# Tuning a minibinder against a Solimonas acyl-CoA-binding protein

The target is the acyl-CoA-binding protein of Solimonas sp. K1W22B-7.

Target sequence: MRTPPLFLLALMSDLKQIFEAAMSRLRLTGSRSAITQEQALRLHALHLQALHGDAASQRMTFADLDERSRHEAWIRLRGMSRDDAMRRYIAEVEDIFALQRRA

Starting binder: SREERQKIKQQAVKELKQALARIKKLDLSPEEKKAEGEKEDAALMEKYEKELEKNGIDPYSADIILIILFNKVRAASQ

Backbone model:
Amino acid sequence: MRTPPLFLLALMSDLKQIFEAAMSRLRLTGSRSAITQEQALRLHALHLQALHGDAASQRMTFADLDERSRHEAWIRLRGMSRDDAMRRYIAEVEDIFALQRRA
Amino acid sequence: SREERQKIKQQAVKELKQALARIKKLDLSPEEKKAEGEKEDAALMEKYEKELEKNGIDPYSADIILIILFNKVRAASQ
């Protein structure tokens, strides 16, 4: 019970590093054709939830429909913990890479 | 500021729309036009990512914000 639990604890304590690596990997691939609009909105919302927590409770006035869409996607994640947002972000990026490897 | 970032996004959309309009007028196959559009997207992405970053958007958000904007422009142009 000694070595596997220590490795698991180290991996769990590195969640932020894994999340940052996932963000860097997505940015470095540069593949827009591999990311749907739904995936992009979800990744952006998860990124904001991981970094800032819940979206502000006060509605903001948006002149740009794109900004409204991104904010609404973030609002839907209210209550999600920062760690859960990181894990979901990592999983989404892994799914994108799995699809690109098969293509 | 927020106003400056909004202007940067608006200019990026305007330039993409202009590029798509130019490509549409060319006597090229649909596949060639798609390839030209992807080249224009990449160039505009690189340019405007830097502009957003200079104006307070973190690098990871700048990319995905432009991806979302450009996907909407492409969908509307079809």
């Amino acid at each position: 019970m000694r070595t596997p639990p220590l490795f698991l604890l180290a991996l769990m304590s590195d969640l932020k590093q894994i999340f940052e690596a996932a963000m860097s990997r997505l940015r470095l691939t540069g593949s827009r054709s591999a990311i749907t609009q739904e995936q992009a909105l979800r990744l952006h919302a998860l990124h904001l939830q991981a970094l800032h927590g819940d979206a502000a409770s006060q509605r903001m006035t948006f002149a740009d429909l794109d900004e409204r869409s991104r904010h609404e996607a973030w609002i839907r994640l209210r209550g999600m913990s920062r760690d859960d947002a990181m894990r979901r972000y990592i999983a989404e990026v892994e799914d994108i890479f799995a699809l690109q490897r098969r293509a | 500021s927020r106003e400056e970032r909004q202007k940067i996004k608006q200019q990026a959309v305007k330039e993409l729309k202009q590029a798509l309009a130019r490509i549409k007028k060319l006597d090229l196959s649909p596949e060639e036009k798609k390839a030209e559009g992807e080249k224009e997207d990449a160039a505009l992405m690189e340019k405007y990512e830097k502009e957003l970053e200079k104006n307070g958007i973190d690098p990871y958000s700048a990319d995905i914000i432009l991806i979302i904007l450009f996907n909407k422009v492409r969908a509307a142009s079809q």

Every structure and outcome here is a model's prediction, not a laboratory measurement.

## Round 1: Ile65 to Thr, Ile67 to Leu, Lys72 to Leu

The starting binder is the first reference. In its third helix, Ile65 packs against target His44 and Arg70, Ile67 meets target Arg32, and Lys72 hydrogen-bonds to target Ser69 and the Leu65 backbone. What happens when all three change?

Result: Predicted affinity decreases sharply. The model cannot place the binder reliably, and no single substitution can be blamed.

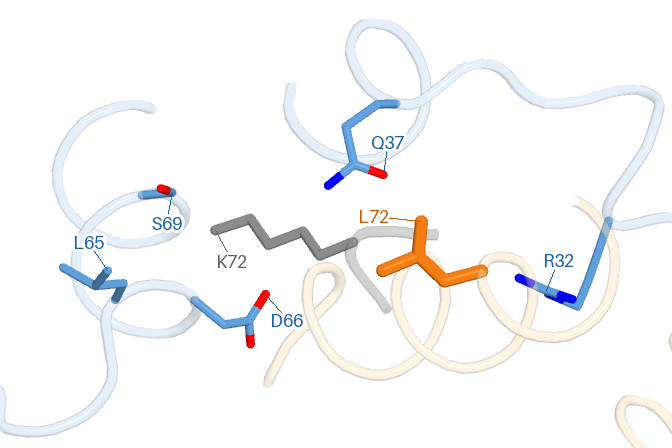
Lys72 to Leu laid onto the reference pose near target Leu65, Asp66 and Ser69, with the old side chain gray, the new orange and target residues blue. Dashes in these pictures mark polar contacts in a single prediction; the description keeps to bonds found in a majority of the models.

## Round 2: Leu69 to Phe, Lys72 to Leu

Binder Leu69 and Lys72 both rest against target Asp66. Does a more hydrophobic pair suit this spot?

Result: The pair is expected to hurt badly, leaving the pose uncertain. Replacing lysine with leucine beside an acidic residue may be costly, though phenylalanine's bulk could also matter.

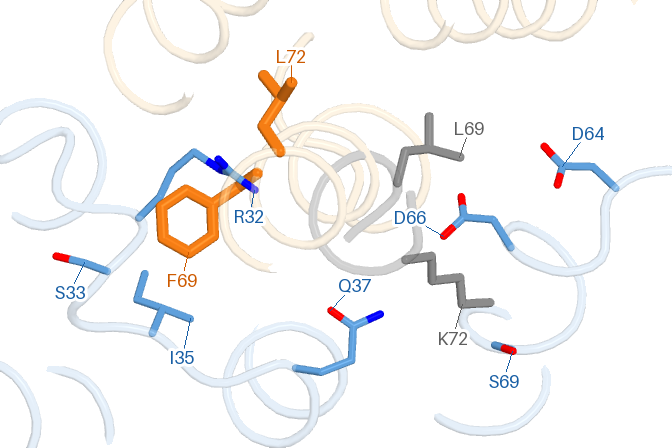
Leu69 to Phe and Lys72 to Leu laid onto the reference pose near target Asp66 and Ser69.

## Round 3: Arg2 to Phe, Asp41 to Lys

Binder Arg2, in the first helix, forms a salt bridge with target Glu67. Binder Asp41, in the second, pairs with target Arg32. How much do these charges matter?

Result: Predicted affinity decreases. Phe2 only grazes target Glu67, and Lys41 brushes target Ser33. The lost salt bridges are a likely cause.

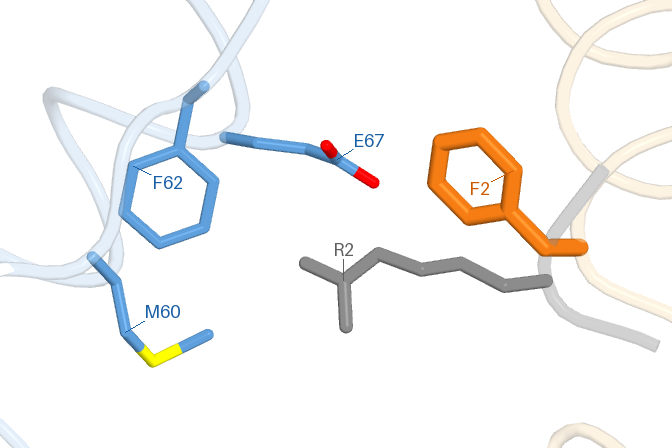
Arg2 to Phe beside target Phe62 and Glu67.

## Round 4: Gln6 to Lys, Ala42 to Glu, Ile64 to Leu

Binder Gln6 hydrogen-bonds to target Asp64, Ala42 has no steady partner, and Ile64 sits against target Ala40, Leu43 and His44. What do added charges and a reshaped hydrophobic residue do?

Result: Predicted affinity increases, making this the new reference. Lys6 hydrogen-bonds to the target's Ala63 backbone, Glu42 just reaches target Arg32, and Leu64 stays against target Leu43 and His44. Both charges plausibly complement their surroundings, but the credit is shared.

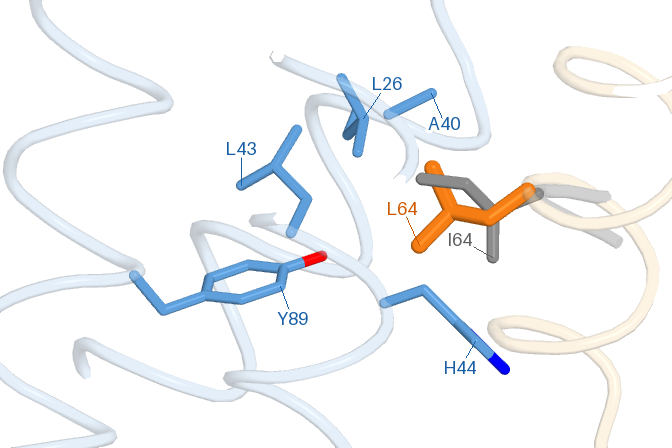
Ile64 to Leu among target Ala40, Leu43 and His44.

## Round 5: Pro59 to Trp, Lys72 to Asp

At the start of the third helix, binder Pro59 has a backbone hydrogen bond with target Arg27. Lys72 now leans on target Gln37. How do a large ring and a reversed charge fare?

Result: Predicted affinity decreases steeply, with no dependable pose. Tryptophan may crowd the site, or aspartate may repel target Asp66.

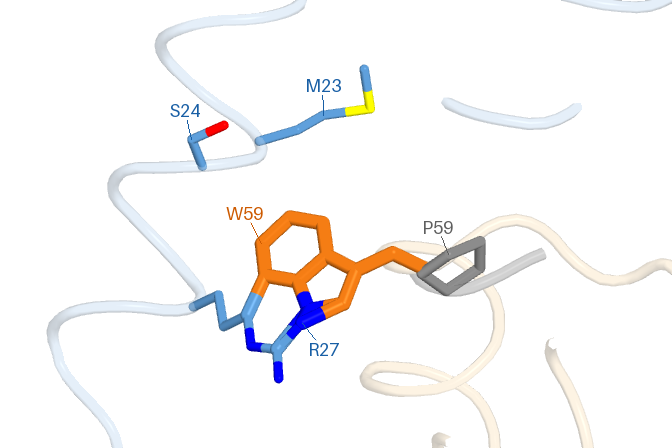
Pro59 to Trp near target Met23, Ser24 and Arg27.

## Round 6: Pro59 to Gln, Ile68 to Ser

Binder Pro59 adjoins target Arg27, while Ile68 nestles among target Gln37, Ala40, Leu41 and Arg70. Can polar side chains serve here?

Result: These substitutions are expected to hurt greatly. Gln59 hydrogen-bonds to target Arg27, but Ser68 scarcely reaches target Gln37 and Ala40. Serine probably leaves a hydrophobic space unfilled, although losing proline may contribute.

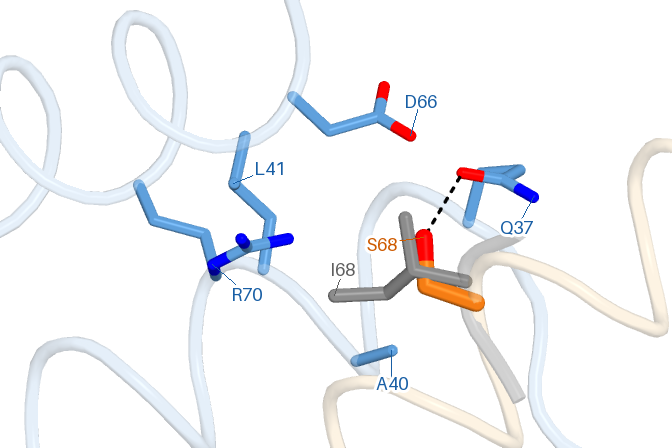
Ile68 to Ser among target Gln37, Ala40, Leu41 and Arg70.

## Round 7: Met45 to Phe, Leu69 to Lys

Binder Met45 lies against target Arg32, and Leu69 against target Asp66. What do an aromatic ring and a positive charge bring?

Result: There is a large decrease in predicted affinity. Phe45 still meets target Arg32, and Lys69 forms salt bridges with target Asp64 and Asp66, while binder Lys9 loses its bridge to Asp66. The lysines may compete, but the contacts do not explain so large a drop.

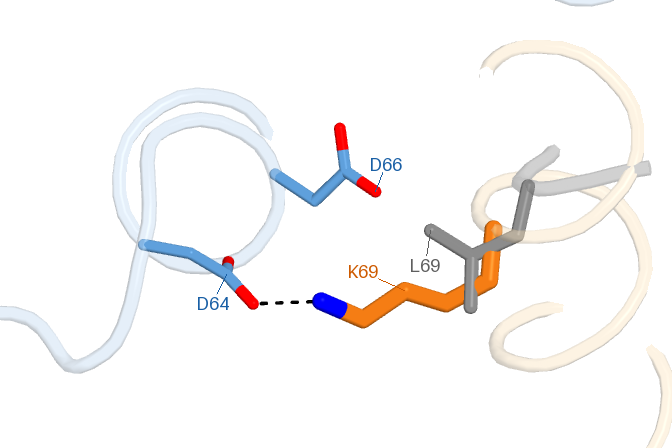
Leu69 to Lys beside target Asp64 and Asp66.

## Round 8: Asp41 to Glu, Tyr60 to Asp

Binder Asp41 now lacks a steady contact. Tyr60 covers target Met23, Arg27 and His47 and hydrogen-bonds to target Ser24. Can a small acid replace that ring?

Result: The pair is expected to help and becomes the reference. Asp60 still touches target Met23 and adds a salt bridge to target Arg27, while Glu41 finds no steady partner. Charge pairing is a plausible reason, though it is not tested alone.

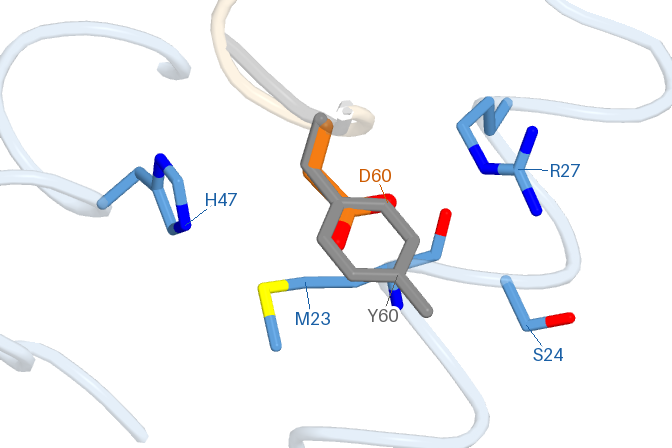
Tyr60 to Asp near target Met23, Ser24, Arg27 and His47.

## Round 9: Asp58 to Gln, Leu64 to Asn, Ile67 to Leu

The binder's loop residue Asp58 skims target His47. Leu64 packs against target Leu26, Leu43 and His44, and Ile67 against target Ile35. How does this patch respond?

Result: Predicted affinity decreases sharply, and the binder's placement becomes uncertain. Polar asparagine among leucines is a likely culprit, but Ile67 to Leu also features in round 1's loss.

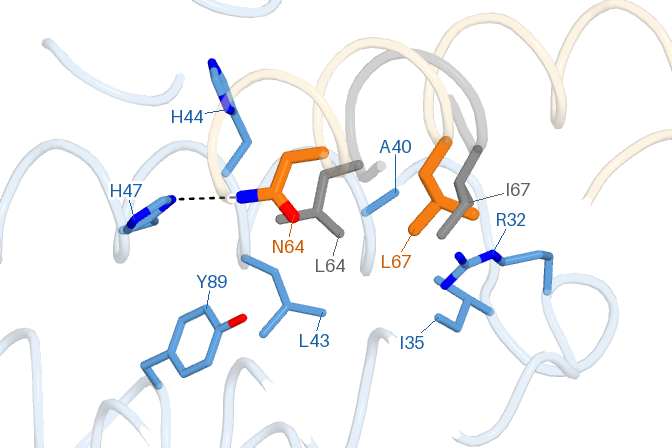
Leu64 to Asn and Ile67 to Leu near target Ile35, Leu43 and His44.

## Round 10: Lys6 to Arg, Lys9 to Phe, Asp63 to Leu

Binder Lys6 contacts target Ala63, and Asp63 touches target Arg27. Lys9 bridges to target Asp64 and Asp66 but sits near the like-charged Arg70. What follows from trading these charges?

Result: Predicted affinity is about unchanged, so the reference stays. Arg6 pairs with target Glu67, Leu63 packs against target Leu26, Arg27 and Arg32, and Phe9 has no steady partner. Gains and losses may cancel.

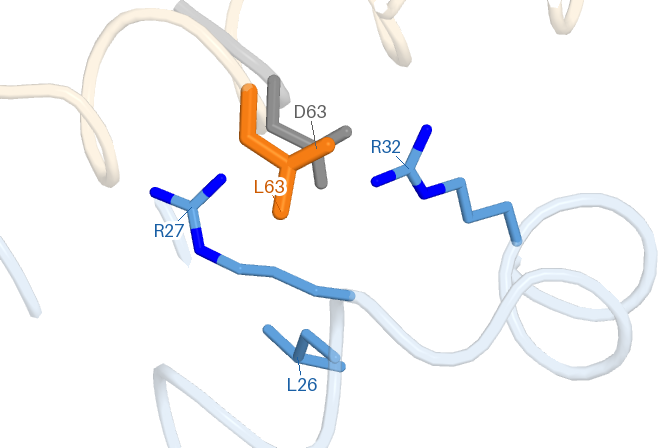
Asp63 to Leu beside target Leu26, Arg27 and Arg32.

## Round 11: Ile65 to Ser

Binder Ile65 fits against target His44 and Arg70. Is a small hydroxyl side chain enough?

Result: This substitution alone is expected to hurt severely, and no convincing pose emerges. The position appears to need hydrophobic bulk, consistent with the threonine variant in round 1.

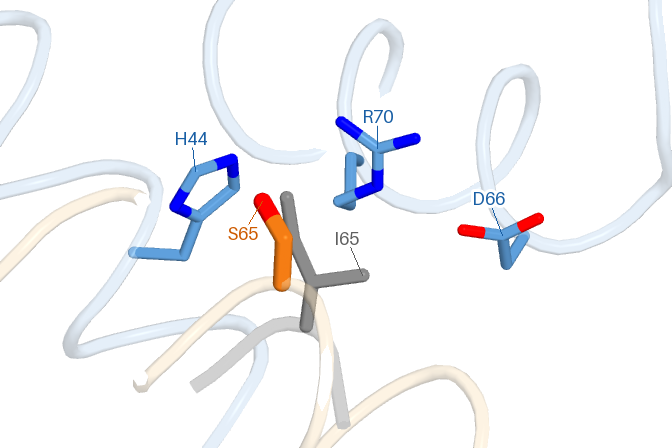
Ile65 to Ser near target His44, Asp66 and Arg70.

## Round 12: Leu16 to Phe, Met45 to Ile

Neither binder Leu16, in the first helix, nor Met45, in the second, steadily touches the target in this reference. Can changing them matter?

Result: Predicted affinity increases, and both substitutions carry forward. Ile45 packs against target Arg32, and binder Glu42 gains a hydrogen bond to that arginine's backbone. Phe16 still has no steady target contact, so any contribution is probably indirect.

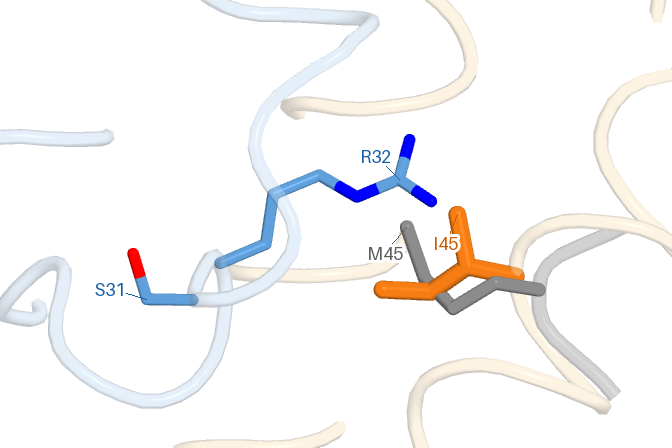
Met45 to Ile beside target Ser31 and Arg32.

## Round 13: Lys9 to Glu, Glu42 to Gln, Asp58 to Asn

Binder Lys9 pairs with target Asp64 and Asp66, Glu42 forms a salt bridge with target Arg32, and Asp58 lightly touches target His47. What if one charge flips and two are neutralized?

Result: A large decrease in predicted affinity follows. Glu9 pairs with target Arg70 but approaches the like-charged Asp64. Gln42 keeps only a hydrogen bond to target Arg32, and Asn58 rests on target His47. Poorer charge matching overall may be responsible.

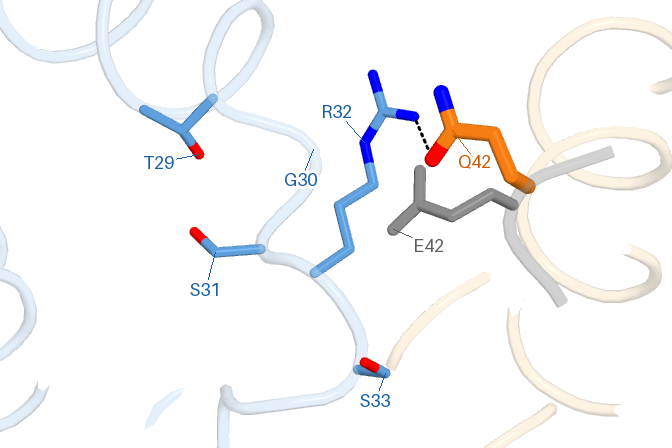
Glu42 to Gln near target Gly30, Arg32 and Ser33.

## Round 14: Asp60 to Leu, Ser61 to Asp, Lys72 to Glu

Binder Asp60 pairs with target Arg27, Ser61 hydrogen-bonds to target His47, and Lys72 hovers near target Gln37, Asp66 and Ser69. Does relocating the negative charge pay?

Result: The combination is expected to hurt substantially. Asp61 hydrogen-bonds to target His44 and His47, and Glu72 to target Gln37 and Ser69. However, Leu60 retains only target Met23, and binder Asn71 loses its bond to the target's Ile35 backbone. The new bonds apparently cannot compensate.

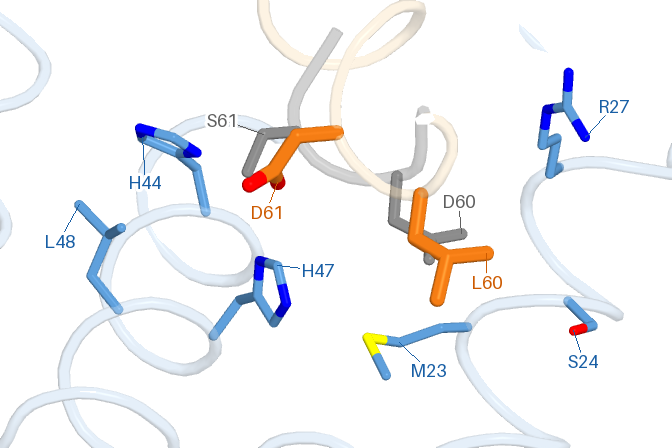
Asp60 to Leu and Ser61 to Asp near target Met23, Arg27, His44 and His47.

## Round 15: Asn71 to Asp

Binder Asn71 hydrogen-bonds to target Gln37 and the Ile35 backbone. Can an acid of the same shape stand in?

Result: Predicted affinity decreases drastically, and the model settles on no reliable pose. Aspartate lacks asparagine's side-chain hydrogen-bond donor, which the target's backbone carbonyl probably needs.

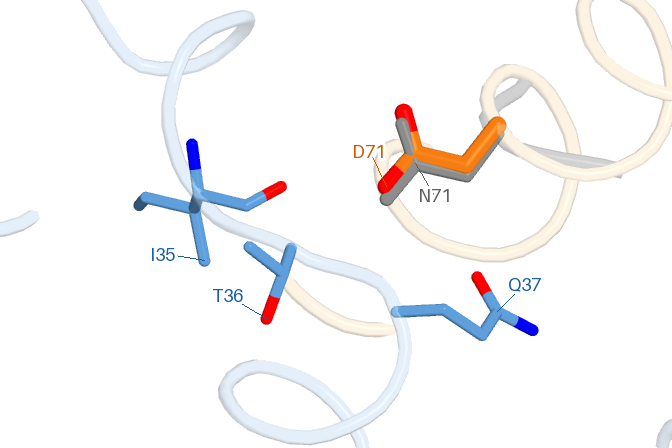
Asn71 to Asp laid onto the reference pose near target Ile35, Thr36 and Gln37.

## Round 16: Glu49 to Ile

Binder Glu49, in the second helix, makes only glancing contact with target Arg27 and Arg32. What does a hydrophobic replacement do?

Result: The substitution is expected to help and is kept. Ile49 is just as loosely engaged, but binder Glu46 gains a salt bridge to target Arg32. Removing a competing acid may allow this, though Ile49's own contacts do not explain the gain.

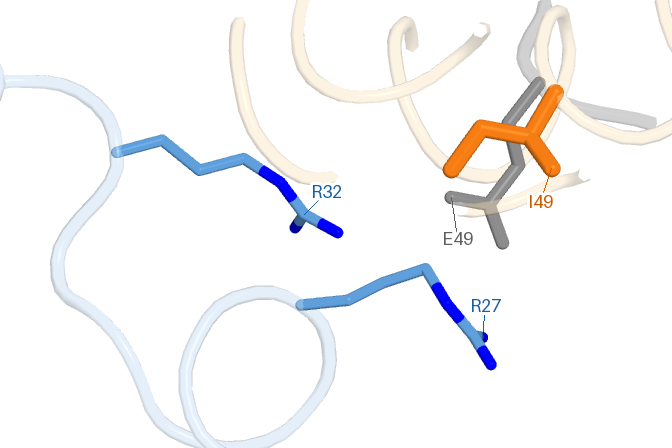
Glu49 to Ile near target Arg27 and Arg32.

## What this target wants

The best design is round 16's, which also carries the substitutions from rounds 4, 8 and 12. Its modelled interface is confident, and its predicted affinity is far above the starting binder's.

Final binder: SREERKKIKQQAVKEFKQALARIKKLDLSPEEKKAEGEKEEEALIEKYIKELEKNGIDPDSADLILIILFNKVRAASQ

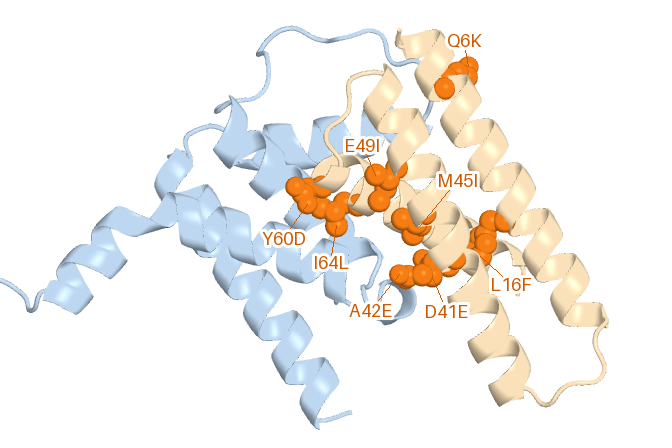
The final complex, with the target pale blue, the binder pale orange and side chains that differ from the start as orange spheres.

The predictions favor a hydrophobic face on the binder's third helix. Leu64, Ile65 and Ile68 cover target Ala40, Leu41, Leu43, His44 and Arg70, flanked by binder Ile67 and Leu69. Alongside them, binder Asn71 holds the target's Ile35 backbone and Ser61 meets target His47. The evidence is clearest for hydrophobic bulk at 65 and a neutral amide at 71, each tested alone.

Around this core, the predictions favor complementary charges. Binder Asp60 pairs with target Arg27, while Glu42, Glu46 and Asp63 pair with target Arg32, against which Ile45 also packs. Binder Arg2 and Lys9 meet target Glu67, Asp64 and Asp66, although Lys9 is replaceable in round 10's combination. At the periphery, isoleucine is preferred over glutamate at 49.

They argue against small polar residues at binder positions 64, 65 and 68, and against an acid at 71. Every variant replacing Pro59, Leu69 or Lys72 also fares much worse, though always alongside other substitutions. New salt bridges and hydrogen bonds do not guarantee higher predicted affinity, especially when they displace existing contacts.